Antibody substitutions against a bacterial glycine cleavage system H protein

The target was a bacterial H protein, the lipoyl-bearing carrier of the glycine cleavage system. Its binding site spanned a helical stretch and neighboring strands, and the binder was an antibody Fv.

Target sequence: MKYTEEHEWLRVDGDLVVVGITAHAAEQLGDVVFVELPEPETQAAQGDEVCVIESVKAASDILAPLDGEIVEVNEKLLKSPGLVNEDPLGTWFFKMKIDDMSVLDDFMDEDAYNEMIG

Starting design: VH: QVQLQQWGAGLLKPSETLSLTCAVYGGSFDGHYWSWIRQPPGKGLEWIGEIFNARRIYYNPSLKSRVTMSVDTSKNQFSLKVSSVTAADTAVYFCARSERGYGAMGVWGKGTTVTVSS VL: QSVLTQPPSASGTPGQRVSISCSGSSSAMRKQFVWWYQQLPGTAPKLLIFEDDQRPSGVPDRFSGSKSGTSASLAISGLRSEDEADYYCAAYDAKLRSDVFGTGTKVTVL

Here is the predicted structure of the unmutated complex.
Amino acid sequence: MKYTEEHEWLRVDGDLVVVGITAHAAEQLGDVVFVELPEPETQAAQGDEVCVIESVKAASDILAPLDGEIVEVNEKLLKSPGLVNEDPLGTWFFKMKIDDMSVLDDFMDEDAYNEMIG
Amino acid sequence: QVQLQQWGAGLLKPSETLSLTCAVYGGSFDGHYWSWIRQPPGKGLEWIGEIFNARRIYYNPSLKSRVTMSVDTSKNQFSLKVSSVTAADTAVYFCARSERGYGAMGVWGKGTTVTVSS
Amino acid sequence: QSVLTQPPSASGTPGQRVSISCSGSSSAMRKQFVWWYQQLPGTAPKLLIFEDDQRPSGVPDRFSGSKSGTSASLAISGLRSEDEADYYCAAYDAKLRSDVFGTGTKVTVL
């Protein structure tokens, strides 16, 4: 599993990259009460705002971690956004198809991520 | 604990507008879905629509053209209007609240019987 | 569009196990959680099961839920006379942006 500086986790599932947010990010947000998901088959560039997360404290965005196509979204989050707090590492937001899986080698592993958040 | 108290006119003539109100006691609107559901005599439950945070309102597509929902945050109330009623709108109408961050309706009003004369 | 289908009735004697099926479209059943509601005669529905198989506080463990694919089931073990009620499954259908209820099952205790 790989991690971004934006507090996303990235997991490989076949030829897809599965994207969610870390337990640290979910804790910082507090109680998540709303999620907006992108449409499937959306082309995204790294850094594009692709999801909205809203908690009782704040609203935030999830950014596309890579260039690619968003091929699948987790529709359970539309009526059960609290899963993000309950099981952050088991709760994915979207899956991406990317051209070159080797770019994942540039992201942090768990130890590097844990050092970054302290 | 949250309680819902509902009221409105119980007897209507065809073409009139149904108007129901649900008052919220012991809680706030934030982070919950606030719903209206109806049940014709001897029949099943039909979801009418829901409000999230007084900002996002969603309606059952089959009723959308005749239904309006609204919130009065100063009175801690939310309301349902159904225009151009017919005998098919005869039902018990319930208001309900979801759990925070989830769509399951854990708190229900006692229901209001509405009869549309034939 | 999508309707969650339940048998119209089910029955058992006290102490027996009764199961209620619920089926529907992939957009409601496979991709979303199933909820179950109990409605005693003349009362508002009560949440019985959420997230396919979770019980709210105060719901006895003789009520259980399960889901596989586009089919869900509510089981009542140790059937009691107070379980005589209507039972509805429900789910969110993202294609409709709407909650959808099942057709309802009347449980009779013989």

Binder residues carry the prefix H: (heavy chain) or L: (light chain), while target residues have none. Numbering is sequential along each chain and follows no antibody scheme. Structures and effects on binding alike were computed, not measured, and reflect how a prediction model judged each interface.

In the helical part of the site, K79 formed salt bridges with H:E50 and L:D99, while L:F33 lay against K76, S80 and L83. On the strands, V33 and F34 offered a hydrophobic patch to H:F52, and E54 paired with H:R55 and H:R56. Each design was made from the running best and compared with it.

1. The first design combined H:G31F, L:Q32N and L:E51A. H:G31 had grazed V33, L:Q32 had rested on E75 and hydrogen-bonded to its backbone, and L:E51 had sat near the similarly charged E86. The combination was computed to be unfavorable. No reliable pose emerged, and the blame could not be assigned to any one substitution. The starting design remained the running best.

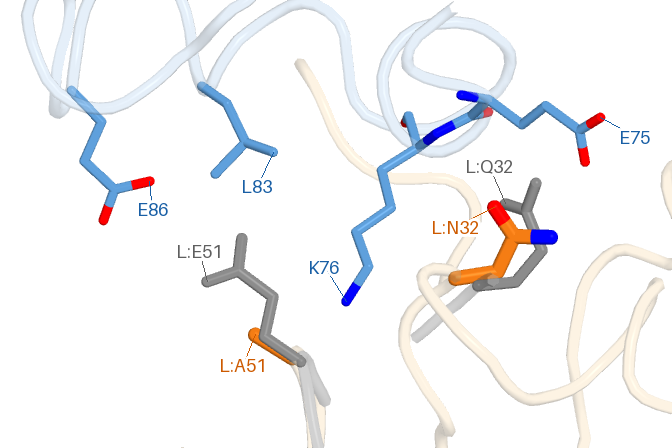
L:Q32N and L:E51A are overlaid on the earlier pose, with old side chains gray, new ones orange, and target residues E75, K76, L83 and E86 blue. Throughout, dashed lines are the polar contacts of just the one model drawn; the description keeps to bonds found in a majority of the models.

2. L:R30I replaced a CDR-L1 arginine that only brushed K76. This was computed to be favorable and became the running best. The backbone of L:I30 hydrogen-bonded to K76, and the framework residue L:K67 no longer sat close to that lysine. Less positive charge around K76 probably helped.

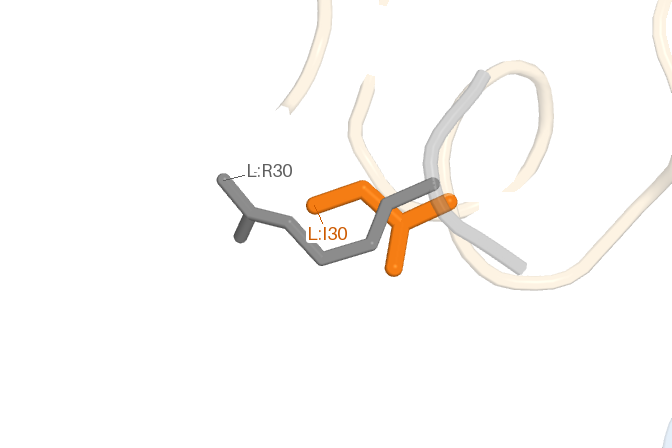
L:R30I is shown with no target residue near enough to draw.

3. In CDR-L3, L:D99L put leucine in place of an aspartate salt-bridged to K79. The change was computed to be strongly unfavorable and was dropped. The binder could not be placed with confidence, but leucine cannot pair with a charge, so K79 had presumably lost an important partner.

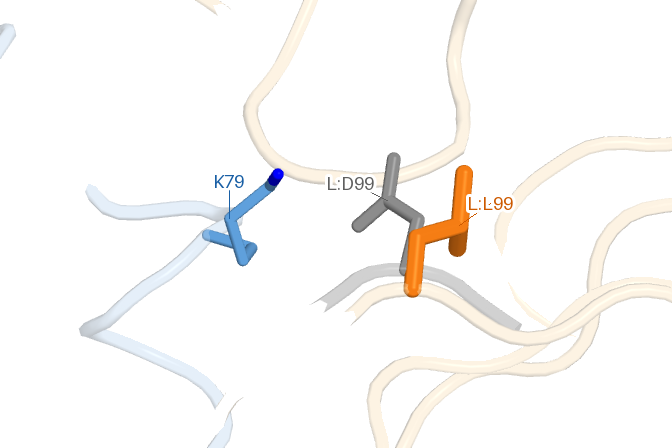
L:D99L is overlaid on the earlier pose beside K79.

4. H:G31D, H:G103S and L:I30P came together. H:G31 had grazed V33, H:G103 in CDR-H3 had shared a backbone-to-backbone hydrogen bond with K79, and L:I30 had bonded to K76. Computed to be favorable, all three were carried forward. H:D31 packed against V33, and H:S103 kept the backbone bond while adding packing and another hydrogen bond to K79, whereas L:P30 only brushed K76. Elsewhere, L:Q32 gained a hydrogen bond to E75 and L:E51 gained one to S80, though H:Y33 lost its hold on K79 and its bond to the L78 backbone. The closer fit at K79 and V33 may have outweighed the losses, but no substitution was isolated.

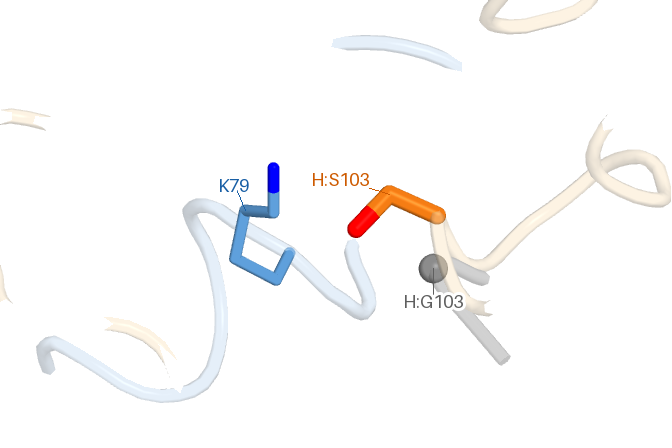
H:G103S is shown with K79.

5. L:Q32N, now alone, shortened the CDR-L1 glutamine that hydrogen-bonded to E75. The design was computed to be highly unfavorable and was discarded. It gave no dependable pose. Asparagine keeps the amide but is one methylene shorter, which suggested that reach mattered here.

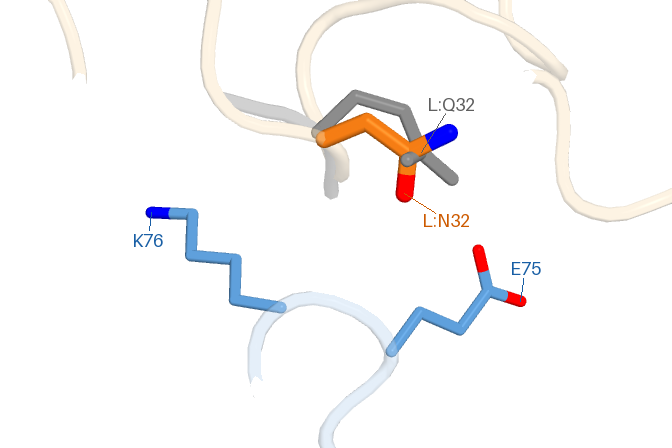
L:Q32N is laid onto the earlier pose near E75 and K76.

6. H:R100M exchanged a CDR-H3 arginine, which lay against V33 and V56, for methionine. The effect was computed to be unfavorable by a wide margin, and the arginine stayed. No pose could be trusted. Methionine ought to suit two valines, so the old contacts did not explain the result; the missing charge or polar tip may have mattered.

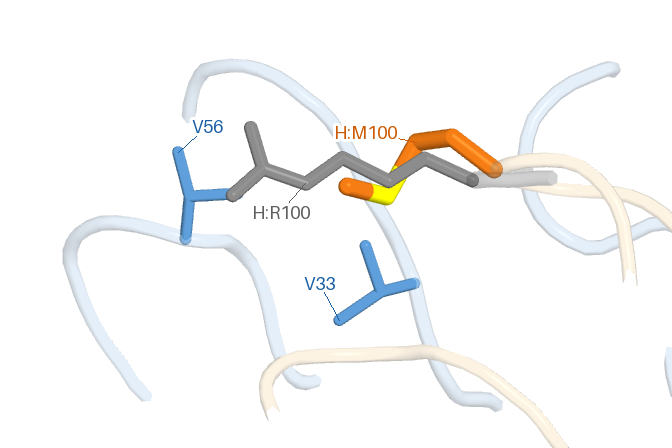
H:R100M is overlaid on the earlier pose with V33 and V56.

7. H:R55K altered a CDR-H2 arginine that formed a salt bridge with E54. Lysine was computed to be strongly unfavorable and was rejected. The pose became uncertain even though the charge was preserved. Pairing with E54 may have required arginine's longer reach or its flat guanidinium group, which can engage both oxygens of a carboxylate.

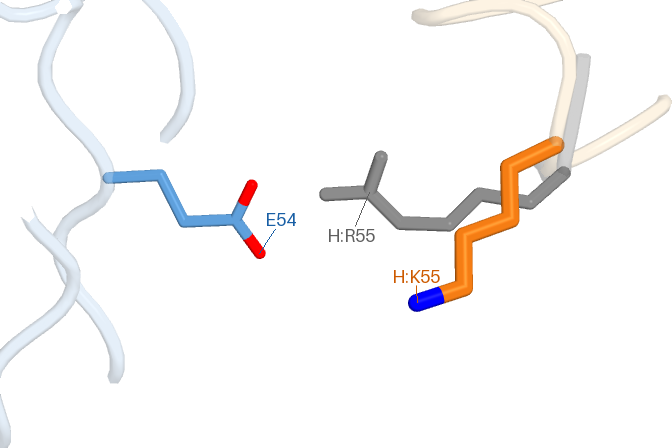
H:R55K is laid onto the earlier pose beside E54.

8. L:Y92R replaced the CDR-L3 tyrosine that rested against L78 and K79. This design was computed to be very unfavorable, leaving the running best unchanged. It yielded no reliable pose. Arginine probably cost the interface an aromatic packing surface while putting a positive charge beside K79.

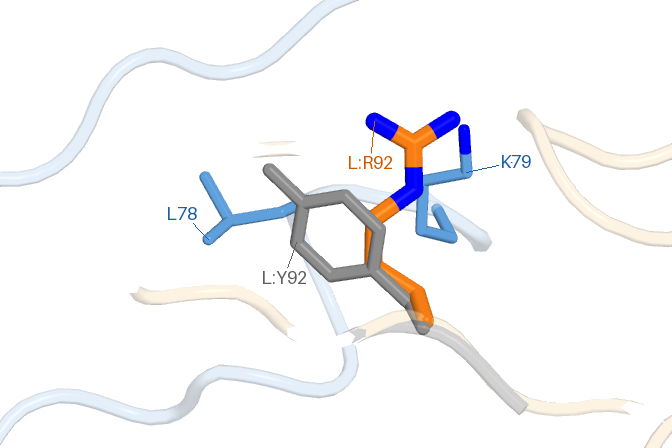
L:Y92R is overlaid on the earlier pose with L78 and K79.

9. H:R100K changed the arginine lying against V33 and V56 to lysine. The substitution was computed to be roughly neutral and was not adopted. H:K100 only skimmed the two valines. Since lysine was tolerated and methionine was not, positive charge seemed more important here than close packing, perhaps because the target is acidic overall.

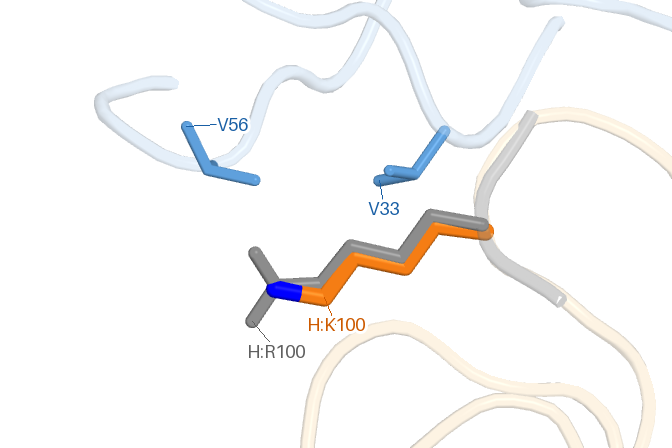
H:R100K is shown with V33 and V56.

10. L:E51M replaced a CDR-L2 glutamate that touched and hydrogen-bonded to S80 while sitting near E86. It was computed to be unfavorable, so the glutamate was retained. L:M51 settled against L83 and H:Y102 gained contacts with G82 and E86, but L:W35 lost its packing against K79. The S80 bond was apparently worth more than relief from the neighboring negative charge.

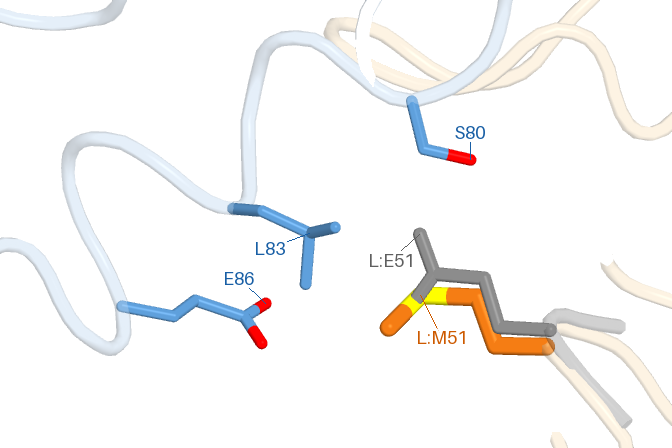
L:E51M is shown among S80, L83 and E86.

11. This design joined H:D31N, H:R56S and L:P30S. H:D31 had contacted V33, H:R56 had lain against F34 while pairing with E54, and L:P30 had brushed K76. Together they were computed to be strongly unfavorable, and none was kept. No convincing pose was found. Losing both roles of H:R56 was a plausible cause, though that substitution was never tested alone.

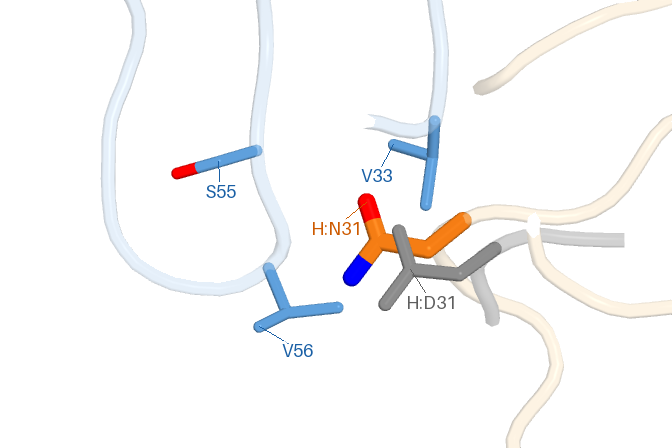
H:D31N is shown with V33, S55 and V56.

12. H:S103D placed aspartate where serine had packed against K79 and held it with hydrogen bonds. The outcome was computed to be highly unfavorable, and serine remained. The pose was unresolved. An acid beside a lysine can look attractive, but H:E50 and L:D99 already served K79, and another carboxylate may have crowded and repelled them.

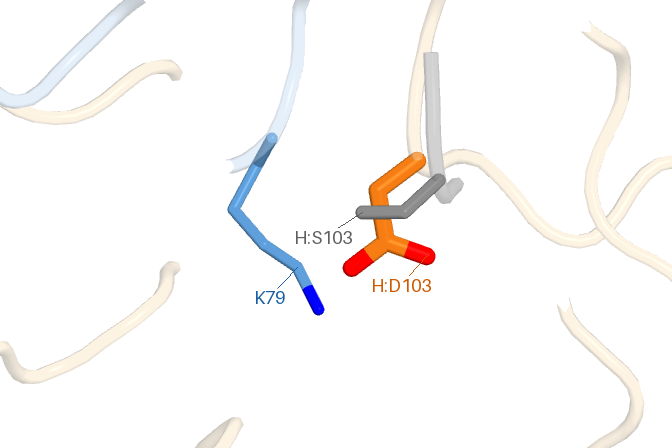
H:S103D is laid onto the earlier pose beside K79.

13. L:P30Q swapped the CDR-L1 proline, in faint contact with K76, for glutamine. Computed to be unfavorable, it was set aside. L:Q30 found no consistent partner, and packing was lost between L:K31 and E75 and between L:Y92 and L78. Proline may have helped indirectly, by shaping the loop and positioning its neighbors.

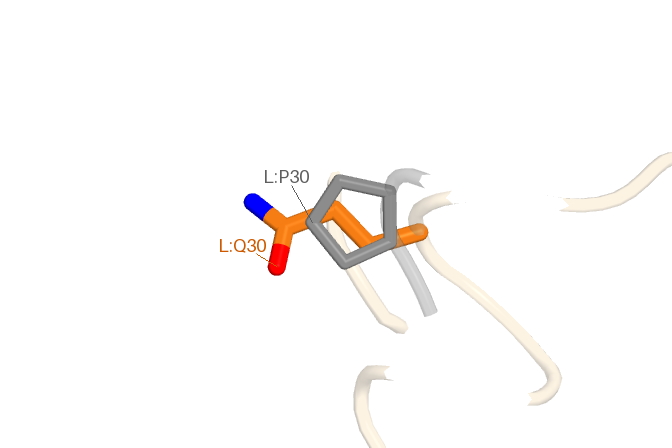
L:P30Q is shown with no target residue close enough to appear.

14. H:Y33W, H:F52L and H:S103P were combined. H:Y33 had lightly touched V33, F34 and L78, H:F52 had covered V33 and F34, and H:S103 had hydrogen-bonded to K79. The set was computed to be very unfavorable and was dropped. H:W33 met F34 and bonded to the V33 backbone, but H:L52 only grazed V33, and H:P103 touched K79 without hydrogen bonds. L:W35 also lost its packing against K79, and L:E51 its hold on S80. Either leucine's smaller surface or proline's lack of hydrogen-bond donors could have been responsible.

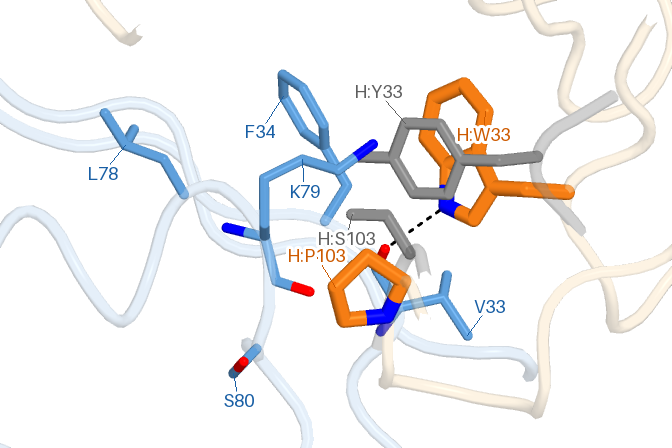
H:S103P and H:Y33W are shown with V33, F34, L78, K79 and S80.

15. H:Y33W alone enlarged the CDR-H1 tyrosine that skimmed V33, F34 and L78. The design was computed to be favorable and became the running best. H:W33 packed against F34, and a salt bridge appeared between L:R97 and E39. The larger ring probably filled space that tyrosine had left open. The setback in design 14 therefore seemed to involve one or both of the accompanying substitutions.

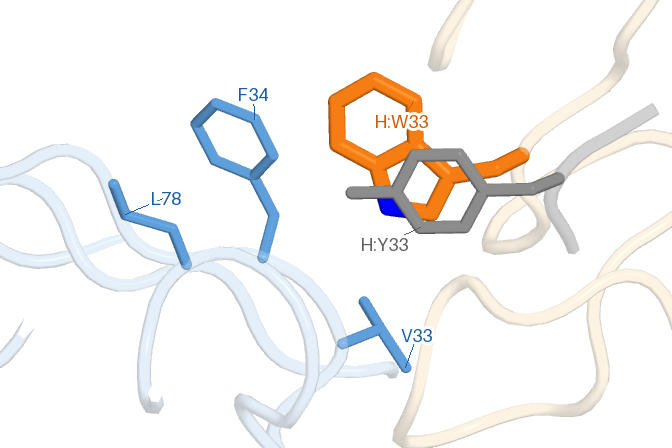
H:Y33W is shown with V33, F34 and L78.

16. H:E50D shortened the CDR-H2 glutamate salt-bridged to K79. Aspartate was computed to be unfavorable and was not kept. The salt bridge survived, but H:D31 and H:R100 both lost their packing against V56. Reaching K79 with a shorter side chain may have shifted the heavy chain at the expense of those contacts.

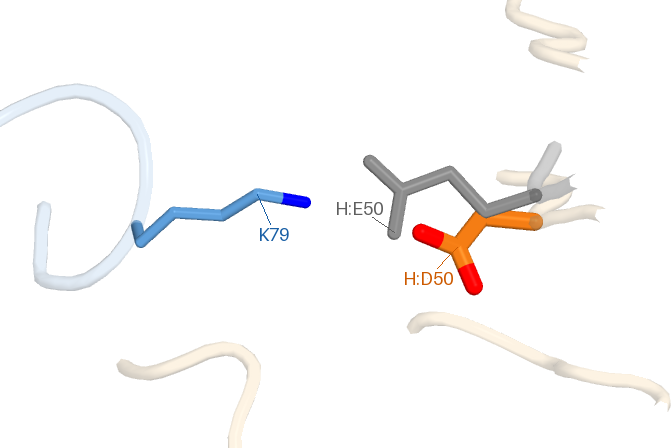
H:E50D is shown with K79.

Design 15 was the overall best, differing from the start by H:G31D, H:Y33W, H:G103S and L:R30P. Its binding was computed to be far more favorable than that of the starting design, although the interface was predicted with only moderate confidence.

Final design: VH: QVQLQQWGAGLLKPSETLSLTCAVYGGSFDDHWWSWIRQPPGKGLEWIGEIFNARRIYYNPSLKSRVTMSVDTSKNQFSLKVSSVTAADTAVYFCARSERGYSAMGVWGKGTTVTVSS VL: QSVLTQPPSASGTPGQRVSISCSGSSSAMPKQFVWWYQQLPGTAPKLLIFEDDQRPSGVPDRFSGSKSGTSASLAISGLRSEDEADYYCAAYDAKLRSDVFGTGTKVTVL

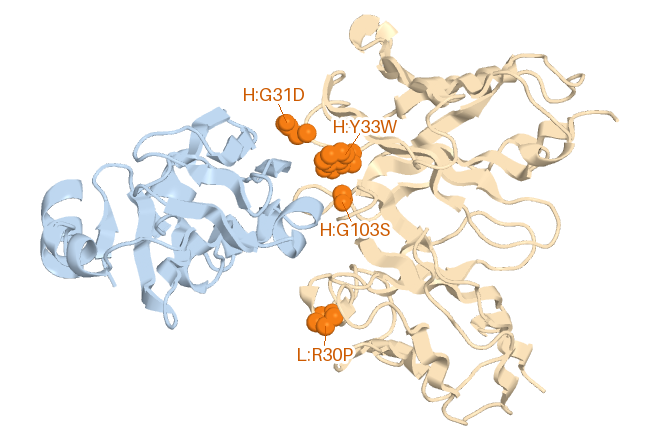
The whole final complex is shown with the target pale blue, the binder pale orange and the side chains that differ from the start as orange spheres.

Against this target, the predictions favored a close-fitting surround for K79: glutamate at H:50, aspartate at L:99, a small neutral hydrogen-bonding serine at H:103, and the rings of L:Y92 and L:W35. At V33 and F34 they favored broad aromatic surfaces, with tryptophan at H:33 alongside H:F52, and arginines at H:55 and H:56 to meet E54. They also preferred a positive side chain at H:100, glutamine at L:32 to reach E75, and glutamate at L:51 to bond with S80. At L:30, isoleucine fared better than arginine, and proline better than glutamine.

The predictions argued against removing an acid from K79, crowding it with another, or setting a positive charge beside it. They likewise disfavored methionine in place of the charged residues at H:100 and L:51. Even conservative shortening at L:32, H:50 or H:55 was predicted to weaken binding, suggesting that these polar contacts depended on length and shape as well as chemistry.